# Editing an antibody interface against CsgH

The target was CsgH from Desulfocurvibacter africanus, a chaperone of curli-like amyloid fiber formation. The sequence used may represent one domain of the protein.

Target sequence: MQGKLVSTTRDGLLHVQAVCVSKLQGRVSYELQVCKRGAGGVASSRQAGAKLALVGETPLADLRLSVGSKDVLSVVLRLRMDGHVASAELIHP

The site lay mostly on beta strands, whose backbone and side chains both offered contacts to the binder, an antibody Fv.

Starting design: VH: EVQLVESGGGLVQPGGSLRLSCAASGFTISDYYIHWVRQAPGKGLEWVASISDGFGSIYYADSVKGRFTISADTSKNTAYLQMNSLRAEDTAVYYCARNGERPSLAYWGQGTLVTVSS VL: DIQMTQSPSSLSASVGDRVTITCRASQSINYNLAWYQQKPGKAPKLLIYSADTLQSGVPSRFSGSRSGTDFTLTISSLQPEDFATYYCQQGNDTPYTFGQGTKVEIK

Co-folded model of the target and the binder:
Amino acid sequence: MQGKLVSTTRDGLLHVQAVCVSKLQGRVSYELQVCKRGAGGVASSRQAGAKLALVGETPLADLRLSVGSKDVLSVVLRLRMDGHVASAELIHP
Amino acid sequence: EVQLVESGGGLVQPGGSLRLSCAASGFTISDYYIHWVRQAPGKGLEWVASISDGFGSIYYADSVKGRFTISADTSKNTAYLQMNSLRAEDTAVYYCARNGERPSLAYWGQGTLVTVSS
Amino acid sequence: DIQMTQSPSSLSASVGDRVTITCRASQSINYNLAWYQQKPGKAPKLLIYSADTLQSGVPSRFSGSRSGTDFTLTISSLQPEDFATYYCQQGNDTPYTFGQGTKVEIK
Repeated sequence: MQGKLVSTTRDGLLHVQAVCVSKLQGRVSYELQVCKRGAGGVASSRQAGAKLALVGETPLADLRLSVGSKDVLSVVLRLRMDGHVASAELIHP
Repeated sequence: EVQLVESGGGLVQPGGSLRLSCAASGFTISDYYIHWVRQAPGKGLEWVASISDGFGSIYYADSVKGRFTISADTSKNTAYLQMNSLRAEDTAVYYCARNGERPSLAYWGQGTLVTVSS
Repeated sequence: DIQMTQSPSSLSASVGDRVTITCRASQSINYNLAWYQQKPGKAPKLLIYSADTLQSGVPSRFSGSRSGTDFTLTISSLQPEDFATYYCQQGNDTPYTFGQGTKVEIK
């Protein structure tokens, strides 16, 4: 079981999708931590959820973020399934 | 068949201590976030604390930091809220709740009343 | 901290009326907004999560929407069992703050 953060730019916003990739079906729990630092200060988010993961990819969460050219973004995904923990991280730029 | 049952509420004097329990069934507590939310008589809802035992993550409202401790015992499938240095403004019904698929409180217990009175 | 400003504080309506309750977040919370119903002496019940997604088992007369930081709960045709207090809550960041509540009374 692995975590994956996928980002795309759409409509002037950064879209970040948190995804579970699994070889087995099972319940996955997740934490998503976001920190944006920039000219306007620090903005943060701390989100959590749990859902049934299927074999292959299972979307967990979506974020839509306004990220300026001087902003630094950190997104950390942590996953847990059957006692195993995995993580993924995205730094932007 | 998800159930949460709070217990341990009661009458306590200011400065006293009380331990609340949240017994869970129908799911494994370490697979979820457990939250404590309180409601003073005639007032709205206030988030108090959250724990993910599986991730080792713990968060508190500023109003309770240093006085309250949230914990979990996976072997008993139970979460706890240890409340110390209690104040009159801590008087409330205390609910425990579990997250859903997304950020939300999808399942709630029925609550336990804590009364802090001299 | 993220403040949730809920309005109105109370309202009275007749069975069959369309009822609208709003919450405004003090900053962006994306779609991380939930709506709860609470009846006297009972625990809150989740109605809507992710701003517009209906919780399983909740009647379809309930709906949610988002415009920026403004969020709306709508009851399309008020029923007698909808007498309750409604709360919004943001789940974007700690502290996970609630709105002040809206008491809905049925005439």

Residues are numbered sequentially along each chain, without an antibody numbering scheme. All structures and binding outcomes here were predicted by computer, and none was measured. Each trial edited the best design so far, the incumbent, and was compared with it.

## Heavy-chain CDR-H2 and light-chain CDR-L3

Trial 1 combined heavy-chain F55P with light-chain G91Y. F55 lay against target S29, Y30, E31, R78, L79 and R80, with a backbone hydrogen bond to R78, while G91 only grazed target R46 and Q47. Predicted binding was far weaker, and the starting design remained the incumbent. The variant could not be placed reliably on the target. Proline removes a broad aromatic surface and constrains the backbone, while tyrosine adds bulk where glycine had none, so either edit could have been responsible.

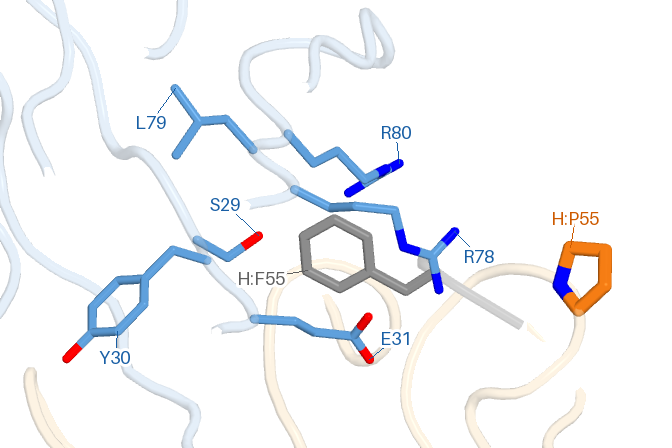
Heavy-chain F55P near target S29, Y30, E31 and R78 to R80, with the variant laid onto the earlier pose, the old side chain gray, the new one orange and target residues blue. Here and below, any dashes link polar atoms that lie close in one sampled model; some don't hold up in repeat predictions, and the text doesn't count them.

## CDR-H3 and CDR-L1

Trial 2 introduced heavy-chain N99Q and light-chain N30D. N99 had scarcely reached target G49 and A50, and N30 hydrogen-bonded to the backbone of target R64. The pair strengthened predicted binding, and both edits were carried forward. Q99 now hydrogen-bonded to the target R46 backbone, while D30 formed a salt bridge with target K36 and a hydrogen bond with S66. The pose also shifted: heavy-chain S30 and D31 let go of target R80, and D31 gained a backbone hydrogen bond with target G49. Glutamine's longer reach and aspartate's charge could each have helped.

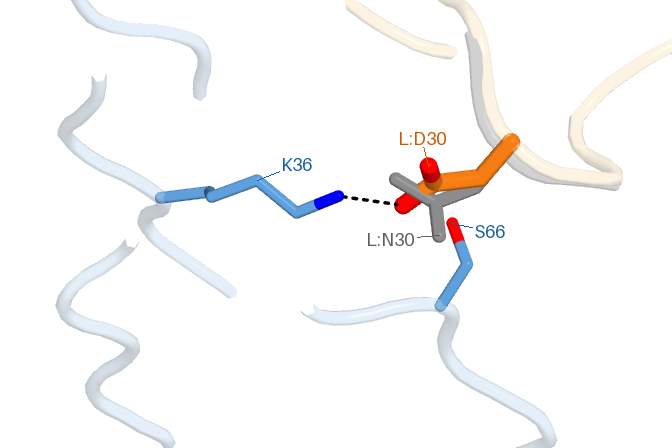
Light-chain N30D near target K36 and S66, with the old binder laid onto the new pose.

Trial 3 made a single edit, light-chain Y31F. In the shifted pose, Y31 rested against target L13 and R64, without its original hydrogen bond to R64. Predicted binding grew stronger, and the variant became the incumbent. F31 kept the same packing partners. A plausible explanation is that the ring suited the leucine and the nonpolar stem of the arginine, while the hydroxyl paid a cost for leaving water without finding a partner.

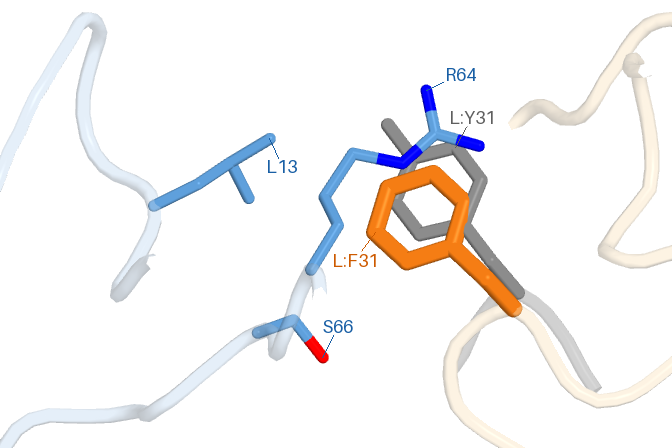
Light-chain Y31F beside target L13, R64 and S66.

## CDR-H3 and the surrounding loops

Trial 4 joined heavy-chain S52N and E101D with light-chain Q55E. S52 and E101 made only glancing contact with target E31 and Q47, respectively, and Q55 had no persistent target contact. Predicted binding was essentially unchanged, so the edits were not kept. D101 hydrogen-bonded to Q47 through its backbone, N52 remained marginal, and E55 stayed off the target. Small gains appeared elsewhere, including heavy-chain F55 against target L79, but brought no net benefit.

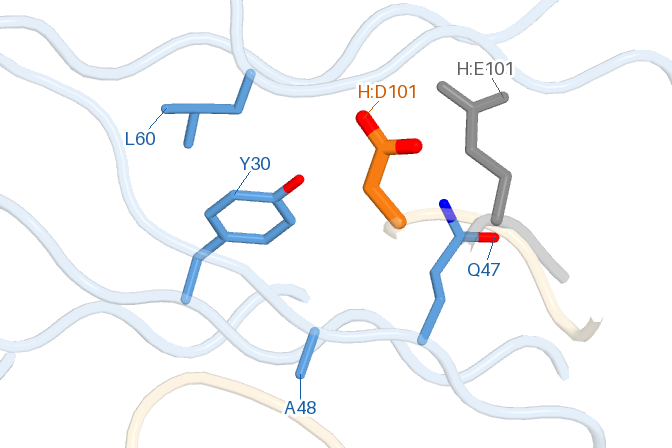
Heavy-chain E101D with target Y30, Q47, A48 and L60.

Trial 5 tested heavy-chain R102A, removing an arginine that hydrogen-bonded to target S45 and leaned on L63. There was no appreciable change in predicted binding, and the incumbent stood. A102 merely brushed target Q47, while light-chain N92 gained a backbone hydrogen bond with S45. The arginine's contacts were apparently dispensable, perhaps because they only just repaid the cost of immobilizing a long, flexible side chain.

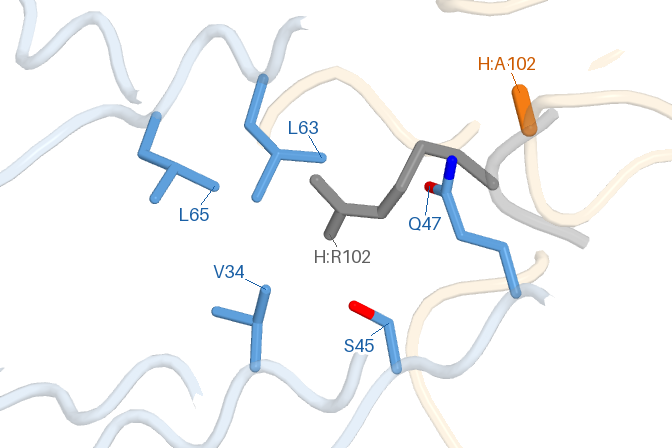
Heavy-chain R102A near target S45, Q47 and L63.

Trial 6 took heavy-chain E101D alone, shortening the glutamate that grazed target Q47. Predicted binding was weaker, and the edit was dropped. D101 again made a backbone hydrogen bond to Q47, so the contacts did not explain the loss. One or both of the other edits in trial 4 may have offset it there.

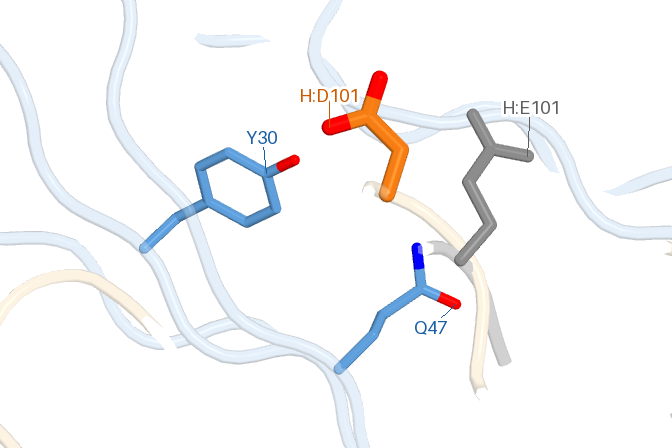
Heavy-chain E101D beside target Y30 and Q47.

## CDR-H1 and the light-chain contacts

Trial 7 paired heavy-chain D31G and Y32R. D31 formed a salt bridge with target R27, bonded backbone to backbone with G49 and packed against A50; Y32 covered G49. The variant's predicted binding was much weaker, and it was discarded. G31 preserved the backbone bond but could not supply the salt bridge. R32 reached the target A50 backbone, yet brought its positive charge close to R27. Exchanging attraction for repulsion probably hurt, although the edits were not separated.

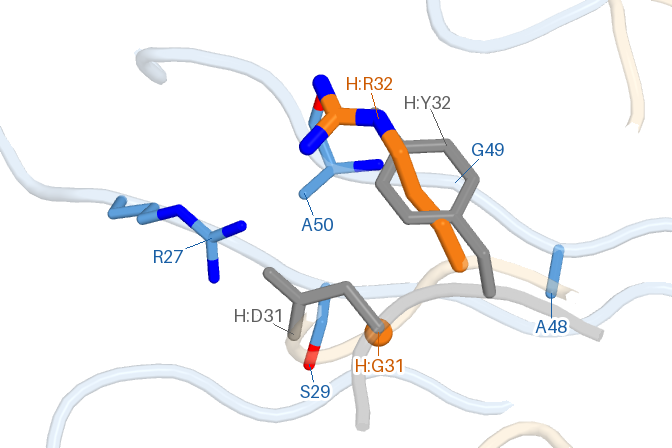
Heavy-chain D31G and Y32R near target R27, G49 and A50.

Trial 8 combined heavy-chain Y33M with light-chain F31Y and N92E. Y33 hydrogen-bonded to target E31 and packed against it and R46, Q47 and A48. F31 lay on target L13 and R64, and N92 skimmed target A43 to S45. Predicted binding weakened, leaving the incumbent in place. M33 retained only the Q47 contact, Y31 packed as F31 had, and E92 gained a salt bridge with target K36. That bridge evidently could not rescue the combination, which both removed a well-connected ring and reversed trial 3.

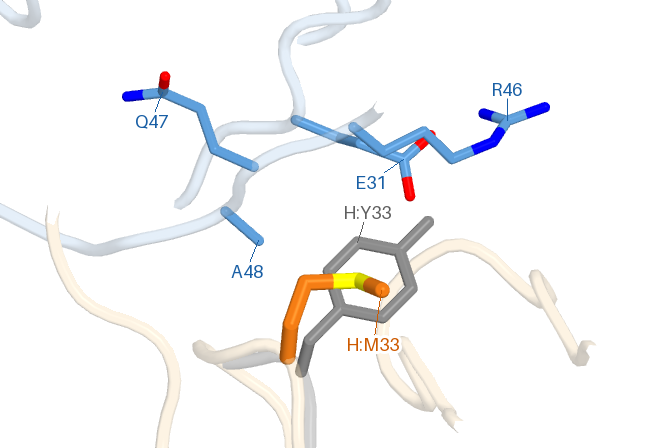
Heavy-chain Y33M against target E31, R46, Q47 and A48.

Trial 9 brought together heavy-chain S52N and R102H and light-chain Y96W. S52 sat at the fringe of target E31, R102 contacted target S45 and L63, and Y96 hardly touched target R46. The result was stronger predicted binding, and all three edits entered the incumbent. N52 and H102 touched the target only lightly, and W96 made no steady contact with it. Elsewhere, however, heavy-chain F55 gained target L79, and light-chain N92 formed backbone hydrogen bonds with target S44 and S45. The benefit may have come from better positioning of the loops, though similar gains in trial 4 had left predicted binding unchanged. No single edit could be credited.

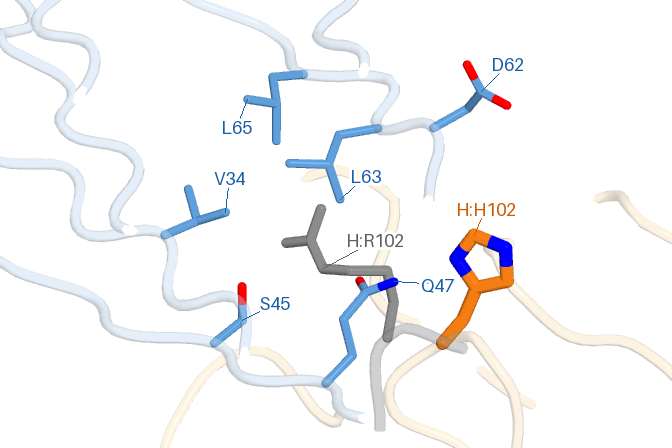
Heavy-chain R102H near target S45, Q47, D62 and L63.

Trial 10 comprised heavy-chain D31S and G100N and light-chain F31H. D31 engaged target R27, G49 and A50, G100 was just within reach of target A48, and F31 covered target L13 and R64. Predicted binding fell sharply, and none of the edits was retained. S31 traded its predecessor's contacts for a hydrogen bond to target S29, N100 added nothing, and H31 kept R64 but lost L13. The missing salt bridge and the more polar ring were both plausible causes.

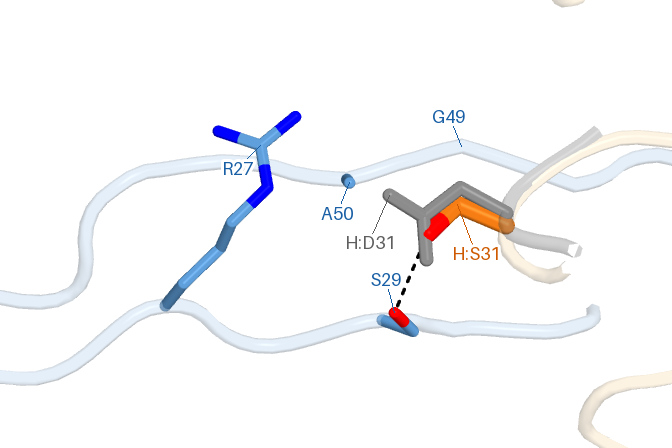
Heavy-chain D31S among target R27, S29, G49 and A50.

## CDR-H2 and light-chain CDR-L1 and CDR-L2

Trial 11 applied heavy-chain S57G and Y59N. S57 hydrogen-bonded to target E31, and Y59 both hydrogen-bonded to and packed against target R46. Predicted binding stayed about the same, as did the choice of incumbent. Neither replacement held a steady target contact. The original interactions therefore seemed to contribute little net energy, as can happen when water is an equally good partner for polar groups.

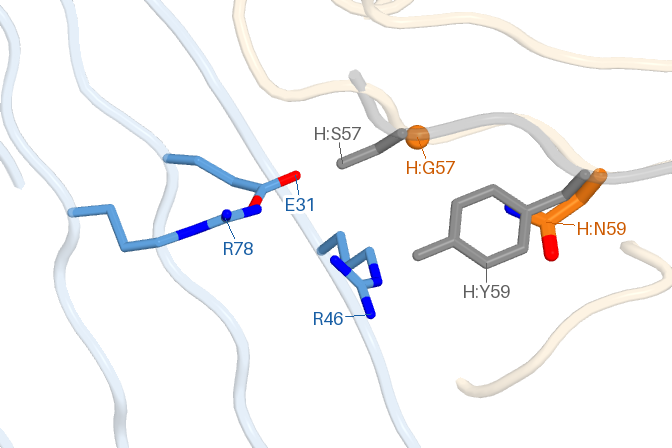
Heavy-chain S57G and Y59N near target E31, R46 and R78.

Trial 12 made two conservative edits, heavy-chain S57T and light-chain D52E. S57 was bonded to target E31, and D52 formed a salt bridge with target R64. Weaker predicted binding ruled the pair out. T57 kept E31 and added a hydrogen bond to target R78, and E52 preserved the salt bridge, while light-chain D30 lost its packing on target L65. The larger side chains may have disturbed the fit, but the contacts gave no clear explanation.

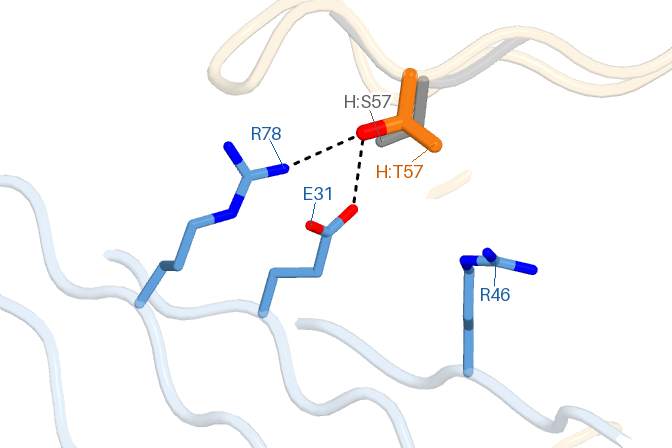
Heavy-chain S57T beside target E31, R46 and R78.

Trial 13 tested light-chain D30Y alone. D30 formed a salt bridge with target K36, packed against L65 and S66, and hydrogen-bonded to both the side chain and the backbone of S66. Predicted binding became far weaker, and aspartate was retained. Y30 hydrogen-bonded to K36 and packed against K36 and S66, but lost the salt bridge and the bonds to S66. A bulky neutral ring was apparently a poor substitute for a compact carboxylate that could satisfy both partners.

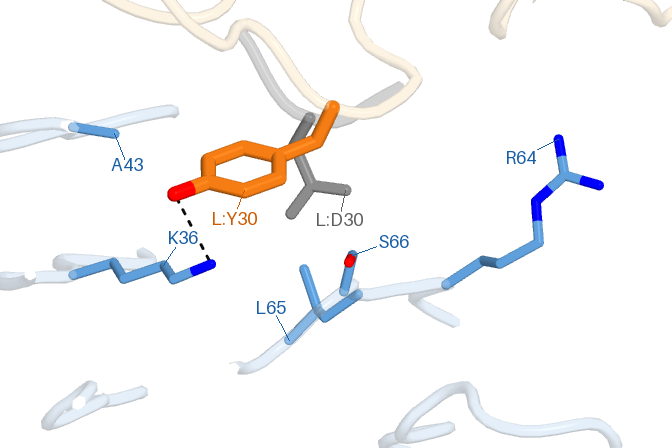
Light-chain D30Y near target K36, L65 and S66.

Trial 14 coupled heavy-chain F55T with light-chain D52W. F55 spanned target S29 to E31 and R78 to R80, and D52 paired with target R64. The variant was set aside, with much weaker predicted binding. No dependable pose emerged, so new contacts could not be assigned. Threonine offers far less packing surface than phenylalanine, and tryptophan cannot form a salt bridge; either loss might have mattered.

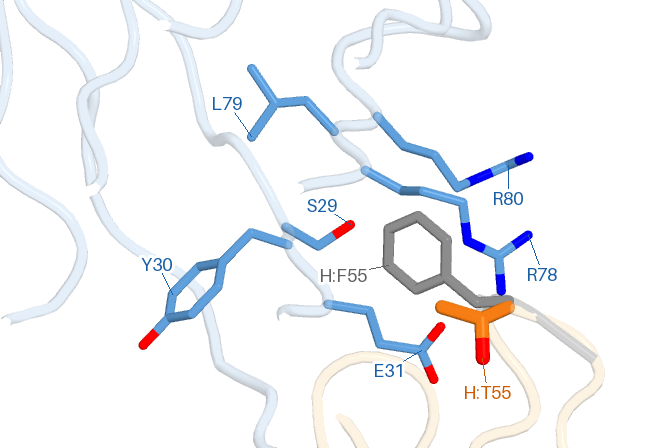
Heavy-chain F55T near target S29 to E31 and R78 to R80, with the variant laid onto the earlier pose.

Trial 15 introduced light-chain D30F at the aspartate linking target K36 and S66. This weakened predicted binding greatly, and the incumbent held. F30 packed against target V34, K36, L65 and S66, and light-chain R66 picked up a hydrogen bond to target S66. Together with trial 13, this suggested that aromatic packing could not replace the aspartate's charge and hydrogen bonds.

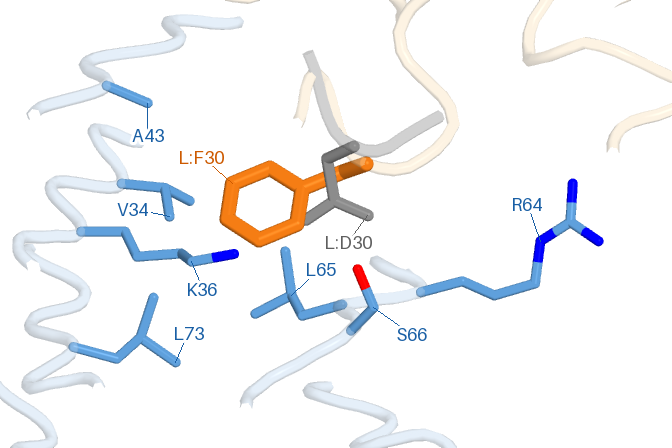
Light-chain D30F among target V34, K36, L65 and S66.

## The heavy-chain loops and CDR-L1

Trial 16 restored three starting residues through heavy-chain Q99N and H102R and light-chain D30N. Q99 bonded to the target R46 backbone, H102 grazed target Q47 and D62, and D30 held target K36 and S66. Predicted binding was far weaker, and the reversions were rejected. The residues resumed much of their starting arrangement, with N99 near target G49 and A50, R102 bonded to the target L60 backbone, and N30 to that of R64. The loss agreed with trial 2, but did not separate the contributions of Q99 and D30.

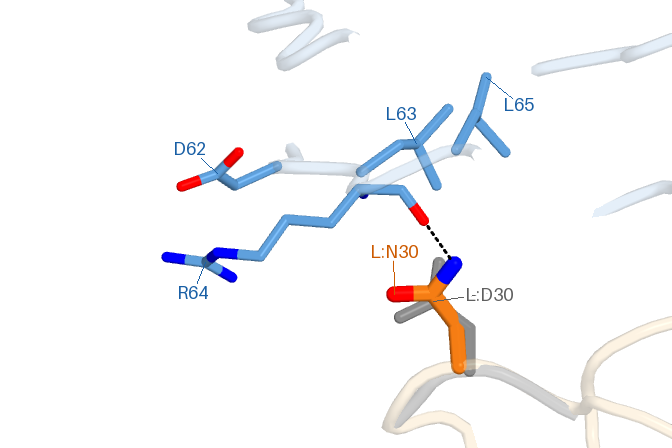
Light-chain D30N near target D62 to L65, with the old binder laid onto the new pose.

Trial 17 combined heavy-chain F55Y and Y59R with light-chain F31I. F55 occupied its patch around target Y30 and R78, Y59 lay against target R46, and F31 against target L13 and R64. A large drop in predicted binding left the incumbent unchanged. The variant's placement was too uncertain to interpret. An added hydroxyl at 55, a positive charge near R46, or the loss of the ring at 31 could each have contributed.

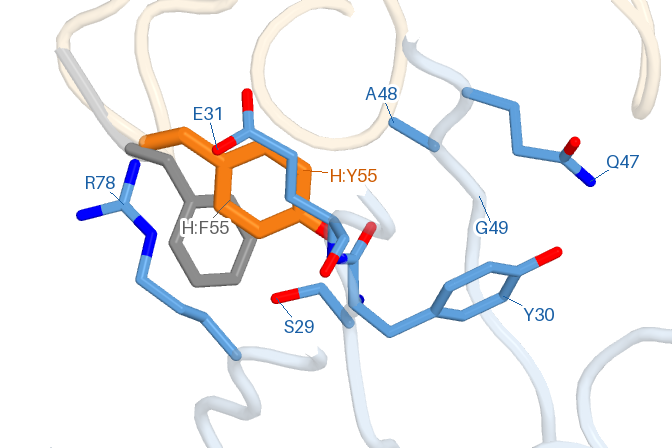
Heavy-chain F55Y near target S29 to E31, Q47 to G49 and R78, with the variant laid onto the earlier pose.

## What the target favors

The best design came from trial 9. It carried heavy-chain S52N, N99Q and R102H and light-chain N30D, Y31F and Y96W. Its interface was modelled with confidence, and its predicted binding was far stronger than that of the starting design.

Final design: VH: EVQLVESGGGLVQPGGSLRLSCAASGFTISDYYIHWVRQAPGKGLEWVASINDGFGSIYYADSVKGRFTISADTSKNTAYLQMNSLRAEDTAVYYCARQGEHPSLAYWGQGTLVTVSS VL: DIQMTQSPSSLSASVGDRVTITCRASQSIDFNLAWYQQKPGKAPKLLIYSADTLQSGVPSRFSGSRSGTDFTLTISSLQPEDFATYYCQQGNDTPWTFGQGTKVEIK

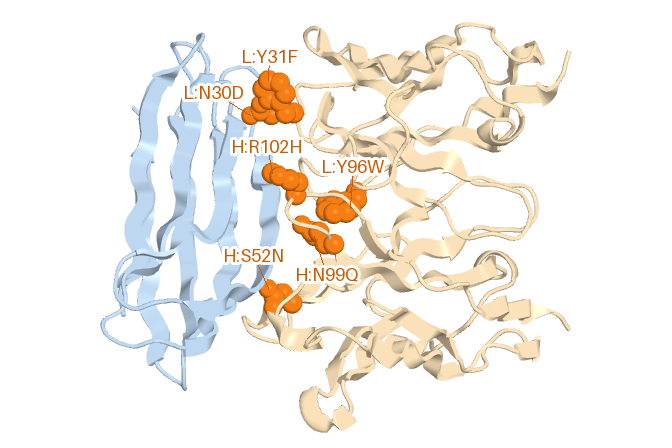
The final complex, with the target pale blue, the binder pale orange and side chains that differ from the start shown as orange spheres.

The predictions favored short acidic side chains facing the target's basic residues: light-chain D30 at K36 and S66, heavy-chain D31 at R27, and light-chain D52 at R64. The evidence was firmest for D30, whose aromatic replacements were tested alone.

They also favored aromatic rings on the strand surfaces. Light-chain F31 was preferred to tyrosine over target L13 and R64. Heavy-chain Y33 linked target E31 with R46 to A48, and heavy-chain F55 bridged the Y30 and R78 strands, although these two were only ever replaced alongside other edits. Heavy-chain Q99 and light-chain N92 added hydrogen bonds to the target backbone along S44 to R46. Heavy-chain positions 57, 59 and 102 tolerated smaller residues.

The predictions argued against rings at light-chain 30, shortening heavy-chain E101 on its own and, less directly, giving up heavy-chain F55 or placing positive charge beside target R27. Added contacts did not reliably strengthen predicted binding, especially when they came at the cost of a well-matched charge or ring.